# Redesigning a minibinder against a HicB-like antitoxin

The target is a HicB-like antitoxin domain-containing protein from Bacillota.

Target sequence: MKKKLEYYLALPYRFEVIPAEEGGYVGTVPDLPGCITQGETLTEVIAMIEDAKRVWLETAIEEGIDIPEPVGHDEDYSGKFVVRVPKSLHRELVRKAKEENVSLNQLAMYLLAAGIGRPNAVKK

Starting binder sequence: SVVEEVKRFLKEKGVELKRPHLIYIKQKGLWYIAGRDEEGNLISVPIDITEEEAEELRRFFLRNR

The predicted pose of the binder on its target:
Amino acid sequence: MKKKLEYYLALPYRFEVIPAEEGGYVGTVPDLPGCITQGETLTEVIAMIEDAKRVWLETAIEEGIDIPEPVGHDEDYSGKFVVRVPKSLHRELVRKAKEENVSLNQLAMYLLAAGIGRPNAVKK
Amino acid sequence: SVVEEVKRFLKEKGVELKRPHLIYIKQKGLWYIAGRDEEGNLISVPIDITEEEAEELRRFFLRNR
Repeated sequence: MKKKLEYYLALPYRFEVIPAEEGGYVGTVPDLPGCITQGETLTEVIAMIEDAKRVWLETAIEEGIDIPEPVGHDEDYSGKFVVRVPKSLHRELVRKAKEENVSLNQLAMYLLAAGIGRPNAVKK
Repeated sequence: SVVEEVKRFLKEKGVELKRPHLIYIKQKGLWYIAGRDEEGNLISVPIDITEEEAEELRRFFLRNR
């Protein structure tokens, strides 16, 4: 069953605002790739990004593509999955976890976060 | 320029948009010019442009509000 526009409009999509080199601001919705707008003031870009979000979502629904939902919506993810790795990699992970005095799970979480470009706050 | 090409394209389609936006739908590989018509309805029109042309168009929208 396909979800309708109002379902997505109720989700907590965040937005980012970045100063532009030529002046003004560029607004994006990180969870909706290609959803971008601009404005001369912060107030203006905030209003424009809401309109751009609606346009993006409506276009995506009309074109029949999968629409990403905001990252961090815990209802959709358990945090558990299974990965099979080569025996040599498994050995190296065990060795490194012992050297760092952490569990294998803790090391894996740290490396995965680093690999996707997230801060390593867990290791603090 | 890509700005004049876009203006001509929208005129040929009979579309006038208030506060046009430029969006990209990766799964389609297409850019869209989208906005509201005079009745306030959201309308989106696919447009075949390069990423470089999209950057030029976005800069134009920023300058000419």

All structures and outcomes here are computed predictions, untested by experiment.

1. The first round makes the replacements L42I and S44F in the binder's third strand. L42 rests against target V55 and E58, while S44 hydrogen-bonds to target T59. Together, the changes decrease predicted affinity, and the starting design stays. The variant has no reliable modelled pose, so its contacts are unknown. Phenylalanine cannot keep serine's hydrogen bond and may crowd the target helix, though either replacement could be responsible.

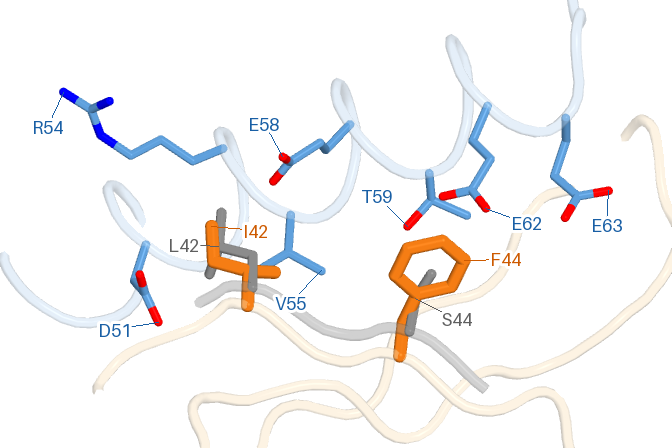
L42I and S44F near target V55, E58 and T59, with old side chains in gray, new ones in orange and target residues in blue. In every panel, a dashed line is a polar contact in that particular model; some don't hold up in repeat predictions, and the text doesn't count them.

2. Next come H21L and A34Y. In the binder's first strand, H21 hydrogen-bonds to target T37 and D51 and touches M48 and A52; in its second, A34 meets target V55. Carrying both, the design is probably a weaker binder than the running best, and it is dropped. Again, no dependable pose emerges. Lost hydrogen bonds and an oversized ring at position 34 are both plausible causes.

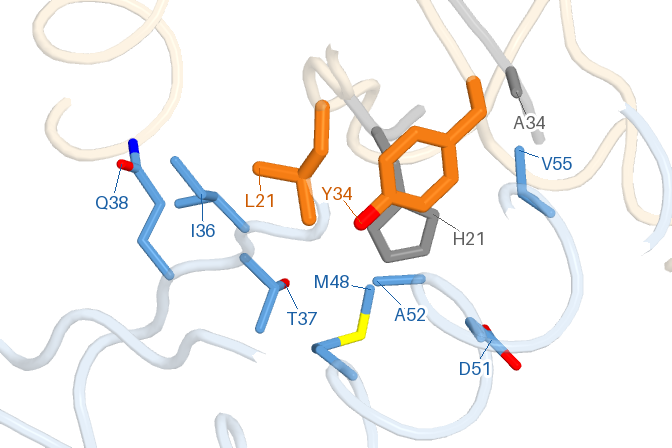
H21L and A34Y with target T37, M48, D51 and V55.

3. This round pairs L42K with R65F. Binder L42 touches target V55 and E58, while the terminal R65 hydrogen-bonds to the backbone of target Q38 and forms a salt bridge with E44. Predicted affinity turns out about unchanged, and neither is kept. K42 retains leucine's contacts and adds a salt bridge to target E62, but F65 only grazes target E44. The gain and loss may cancel.

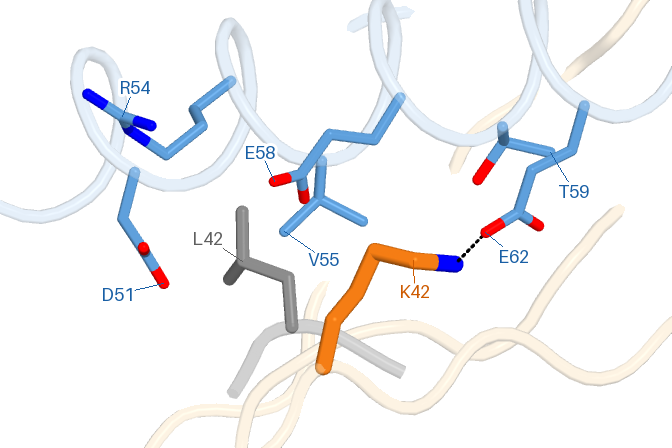
L42K beside target V55, E58 and E62.

4. K28L replaces a loop lysine that touches target I65 and pairs with E63, and L62F replaces a helix leucine lying against target Q38 and G39. This version is expected to bind much like the running best, which stays. Both new side chains keep their neighbors, although the salt bridge disappears, as does the hydrogen bond from binder H21 to target D51. The lysine's charge may be dispensable, unless phenylalanine compensates.

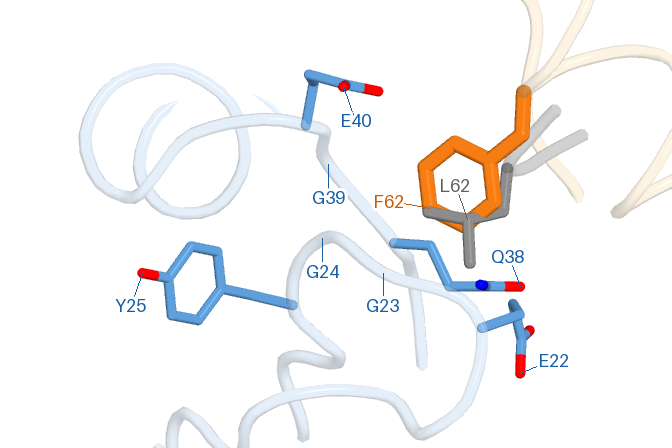
L62F beside target Q38 and G39.

5. I23N and A34L alter adjacent binder strands. I23 sits against target V55, W56 and T59, and A34 also meets V55. The sequence containing them is predicted to bind more loosely and is set aside. It cannot be placed on the target with confidence. A polar amide probably suits this greasy patch poorly, but position 34 also grows, as in round 2, so crowding is another candidate.

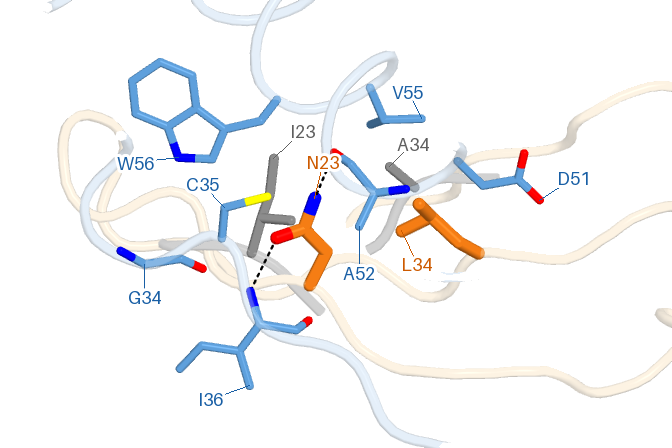
I23N and A34L with target A52, V55 and W56.

6. The next replacements are K28R and R36Y. Binder K28 pairs with target E63, while R36 pairs with target D51 but lies near the like-charged R54. Following the changes, modelled binding is essentially unaltered, and the running best stays. R28 keeps its salt bridge and hydrogen-bonds to the backbone of target E63. Y36 leans on target R54 and V55 and hydrogen-bonds to E58, perhaps making up for the lost charge pair.

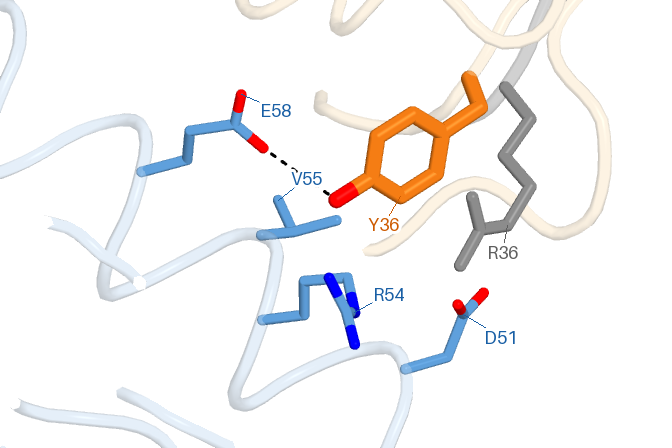
R36Y among target D51, R54, V55 and E58.

7. I23L reshapes the side chain facing target V55, W56 and T59, and Y32F removes a hydroxyl that hydrogen-bonds to target E63. These changes do not appreciably alter predicted affinity and are not carried forward. L23 still reaches target V55 and W56, and F32 still covers target T59 and E63. The tyrosine's hydrogen bond seems to contribute little.

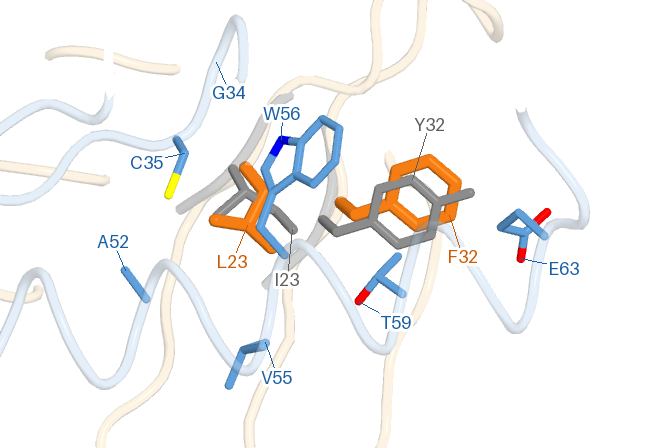
I23L and Y32F with target V55, W56, T59 and E63.

8. R36K and R65Y replace the binder arginines that form salt bridges with target D51 and E44, respectively. With this pair, the design is predicted to be a weaker binder than the running best, and it is discarded. There is no trustworthy pose to inspect. Position 65 lost its charge in round 3 without a net penalty, which casts some suspicion on R36K without isolating it.

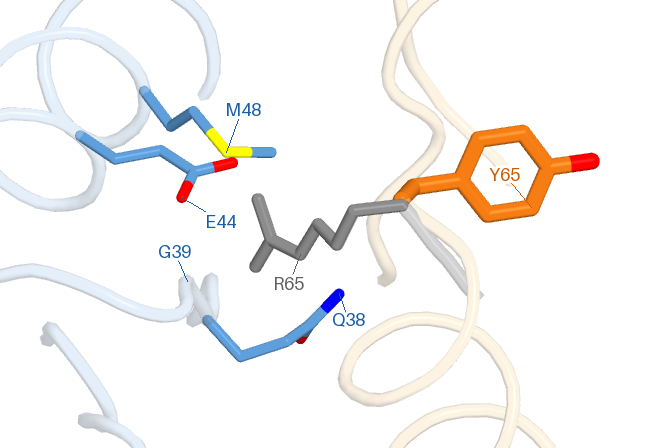
R65Y near target Q38, E44 and M48.

9. This round combines Y32L and V45I. Binder Y32 touches target T59 and hydrogen-bonds to E63, whereas V45 has no lasting target contact. Computed affinity turns out higher, making this the running best. L32 touches only target T59, and I45 remains out of contact. Elsewhere, binder R19, I23 and Y24 gain contacts with target E44, A52 and G34, respectively, while binder H21 lets go of target D51. The sheet may settle more favorably, but neither replacement can take sole credit.

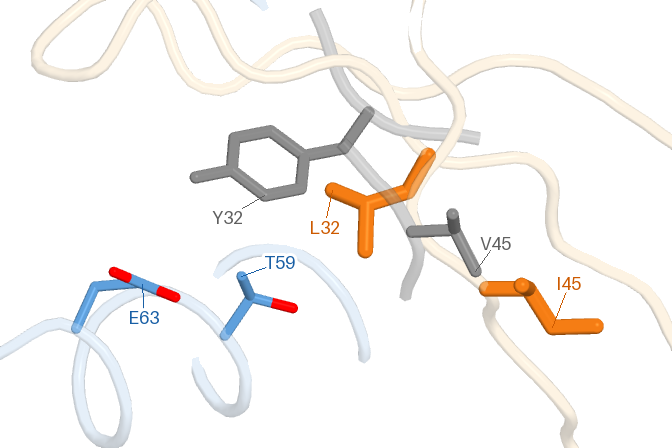
Y32L and V45I, shown with target T59 and E63.

10. On that new background come I23L and K28Y. Binder I23 now lies against target A52, V55 and W56, and K28 against target I65. This binder is expected to hold the target far more loosely, so both are dropped. Y28 touches target E63 and I65 and hydrogen-bonds to E63, but L23 loses target W56. Leucine kept that contact in round 7, so its loss may matter, although tyrosine could also disturb the fit.

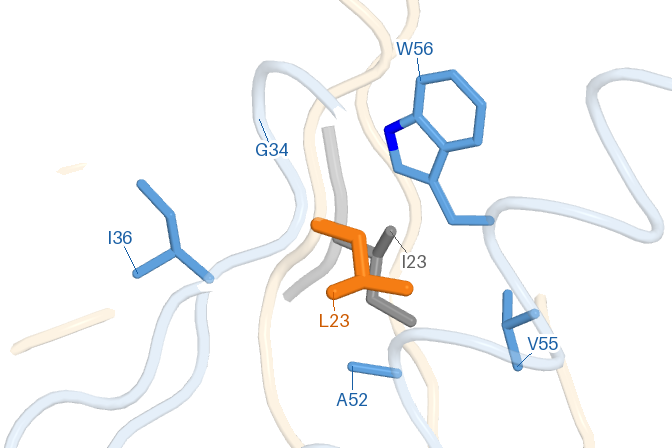
I23L facing target A52, V55 and W56.

11. R36K now appears alone, replacing the arginine paired with target D51. The resulting sequence is predicted to bind more loosely, and arginine stays. K36 still forms the salt bridge, while binder R65 loses its own with target E44. Charge alone seems insufficient here. Since tyrosine was tolerated in round 6, a broad, flat, hydrogen-bonding group may suit this position better than lysine's slender chain.

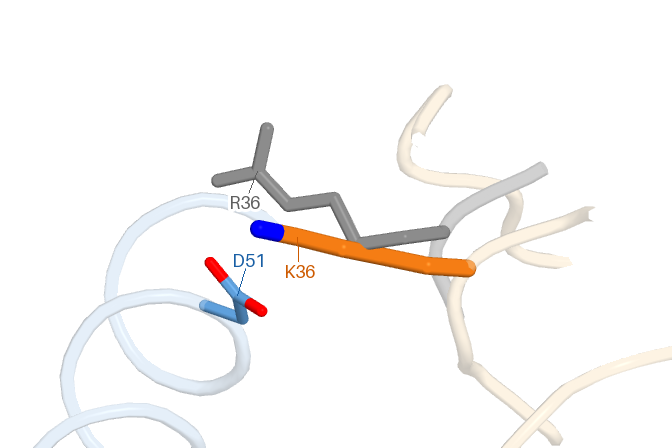
R36K beside target D51.

12. Y24S and L32S put serines into the binder's sheet. Y24 touches target G34 and uses its backbone to hydrogen-bond with G34 and W56; L32 touches target T59. Following these replacements, predicted binding is sharply reduced, and neither is kept. S24 preserves the backbone bonds but loses the packing against target G34, and S32 has no stable contact. Stripping away nonpolar surface is the likely cost, despite new contacts from binder I25 and L30.

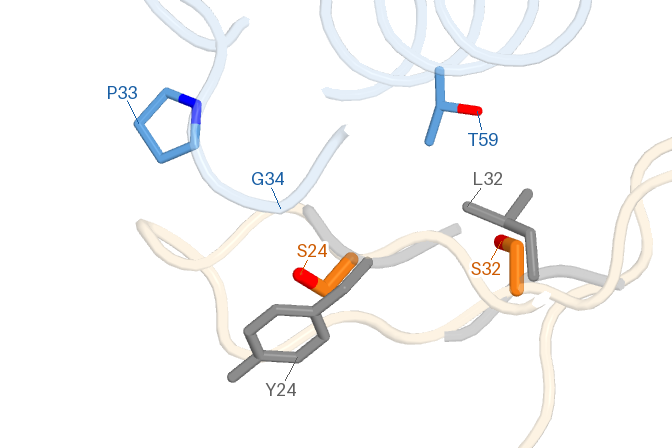
Y24S and L32S with target P33, G34 and T59.

13. I23F enlarges the side chain facing target A52, V55 and W56, while L62A shrinks one touching target Q38. The changes increase predicted affinity, and both join the running best. F23 keeps its neighbors and adds target C35, and A62 meets target Q38 and G39. The pose shifts, with binder R19 and H21 engaging target D51 as H21 releases target T37 and M48. The ring plausibly fills the hydrophobic patch better, though alanine may help by allowing the shift.

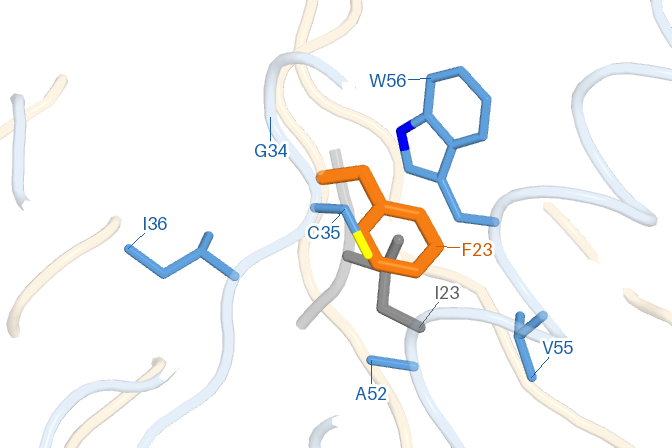
I23F among target C35, A52, V55 and W56.

14. R58K and R59Q alter the binder's second helix, where R58 lies against target I36 and R59 forms a salt bridge with target E22. Carrying both, the design is predicted to be a much weaker binder than the running best, and the arginines stay. K58 merely brushes target I36 and Q38, and Q59 scarcely reaches target Q38. Lost packing, the lost salt bridge or both could explain the drop.

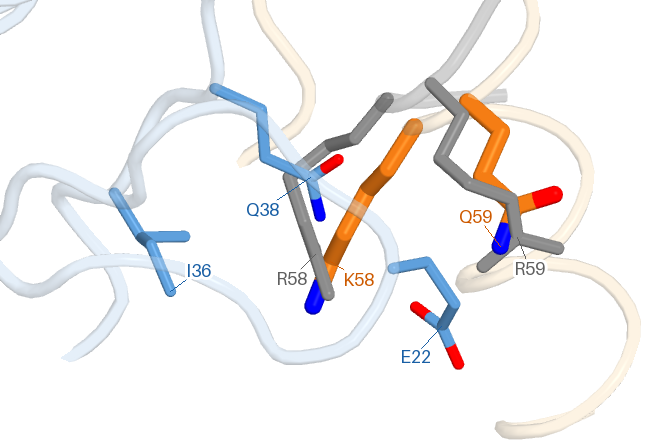
R58K and R59Q near target E22, I36 and Q38.

15. Q27N shortens a binder loop residue that touches target I65 and D66 and hydrogen-bonds to the backbone of D66. Modelled affinity turns out far lower, so glutamine remains. N27 makes no persistent contact with the target. Asparagine offers the same amide on a chain one carbon shorter, which suggests that reach is what matters.

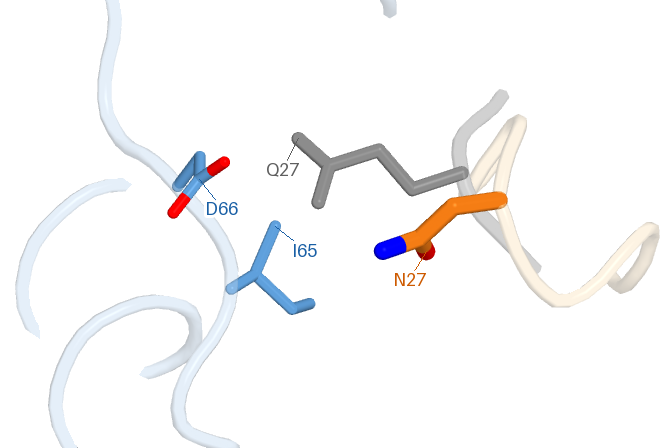
Q27N beside target I65 and D66.

16. E51S replaces a glutamate in the binder's second helix that has no stable contact with the target. This version is expected to bind more tightly and becomes the running best. S51 has no stable contact either, so the contacts do not explain the gain. Removing a negative charge might help against this acidic site, but that is conjecture.

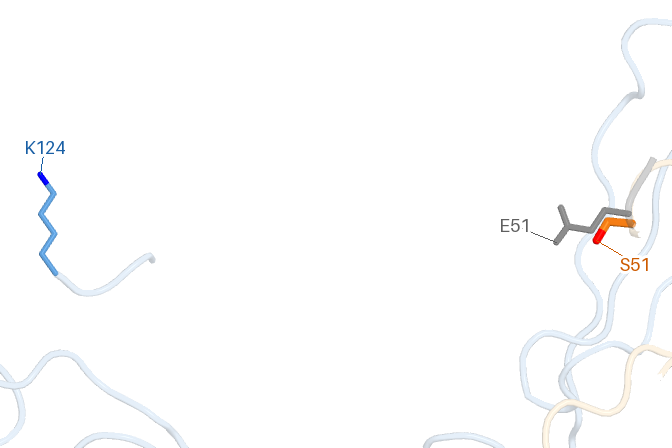
E51S, shown with target K124.

17. Q27N returns, this time in the binder carrying S51. As before, Q27 touches target I65 and D66 and hydrogen-bonds to the latter's backbone. The sequence containing asparagine is predicted to bind far more loosely and is rejected. N27 again loses hold of the target loop, strengthening the inference that glutamine's length is needed.

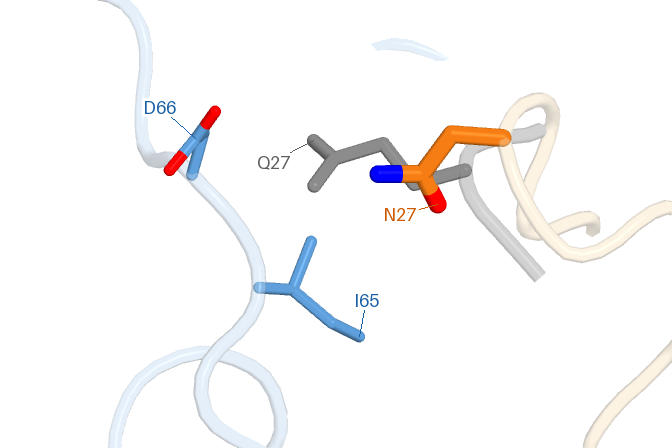
Q27N with target I65 and D66.

18. K7L and V15I change the binder's first helix and a loop, at positions without lasting target contacts. Following them, computed binding is about unaltered, and the running best stands. Neither L7 nor I15 engages the target, which probably explains the lack of effect.

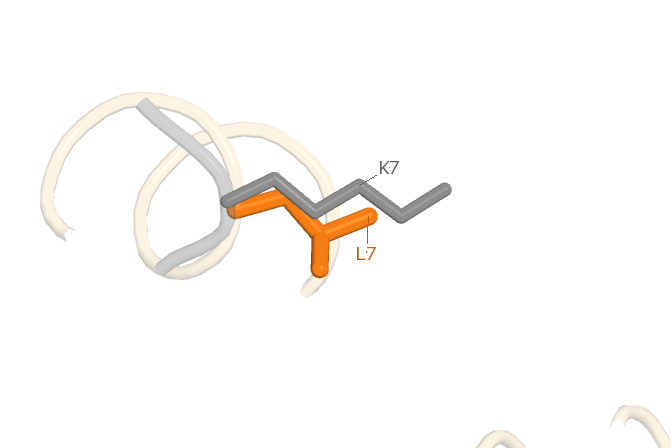
K7L, with no target residue close enough to be drawn.

The overall best is the design from round 16, which carries I23F, Y32L, V45I, E51S and L62A. It is predicted to bind far better than the starting design, with a confidently modelled interface.

Final binder sequence: SVVEEVKRFLKEKGVELKRPHLFYIKQKGLWLIAGRDEEGNLISIPIDITSEEAEELRRFFARNR

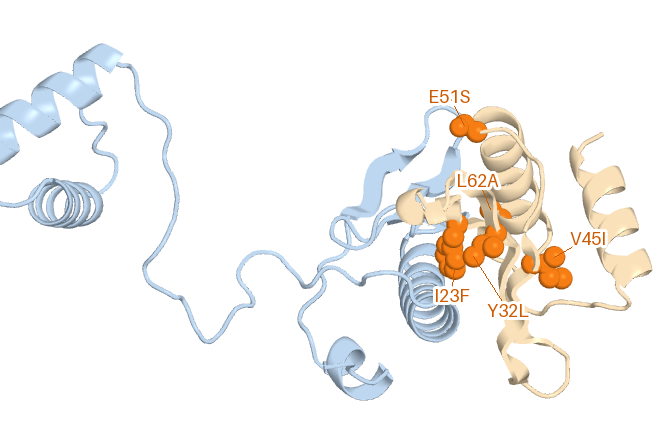
The final complex, with the target in pale blue, the binder in pale orange and side chains that differ from the start as orange spheres.

What does this target want from a binder? The predictions favor a hydrophobic center, with phenylalanine at binder position 23 against target C35, A52, V55 and W56. They also favor leucine at 32, isoleucine at 45 and alanine at 62, although all these replacements arrived in pairs, leaving their separate contributions uncertain. Serine at binder position 51 improves predicted binding by itself, for no evident structural reason.

Around that center, the predictions favor polar side chains with enough reach. Binder Q27 hydrogen-bonds to the backbone of target D66, and binder R19 and H21 engage target D51. Binder R36 pairs with target E58 in the final pose, binder R65 pairs with target E44, and binder R58 rests against target I36. Binder positions 28 and 42 appear more accommodating, each tolerating a change in charge within a pair of replacements.

The clearest things to avoid are asparagine at binder position 27 and lysine at 36, conservative-looking replacements that each lower predicted affinity. With less certainty, because the evidence comes from pairs, the predictions also disfavor leucine at 21, a polar residue at 23, serines at 24 and 32, bulky side chains at 34 or 44, and giving up the arginines at 58 and 59.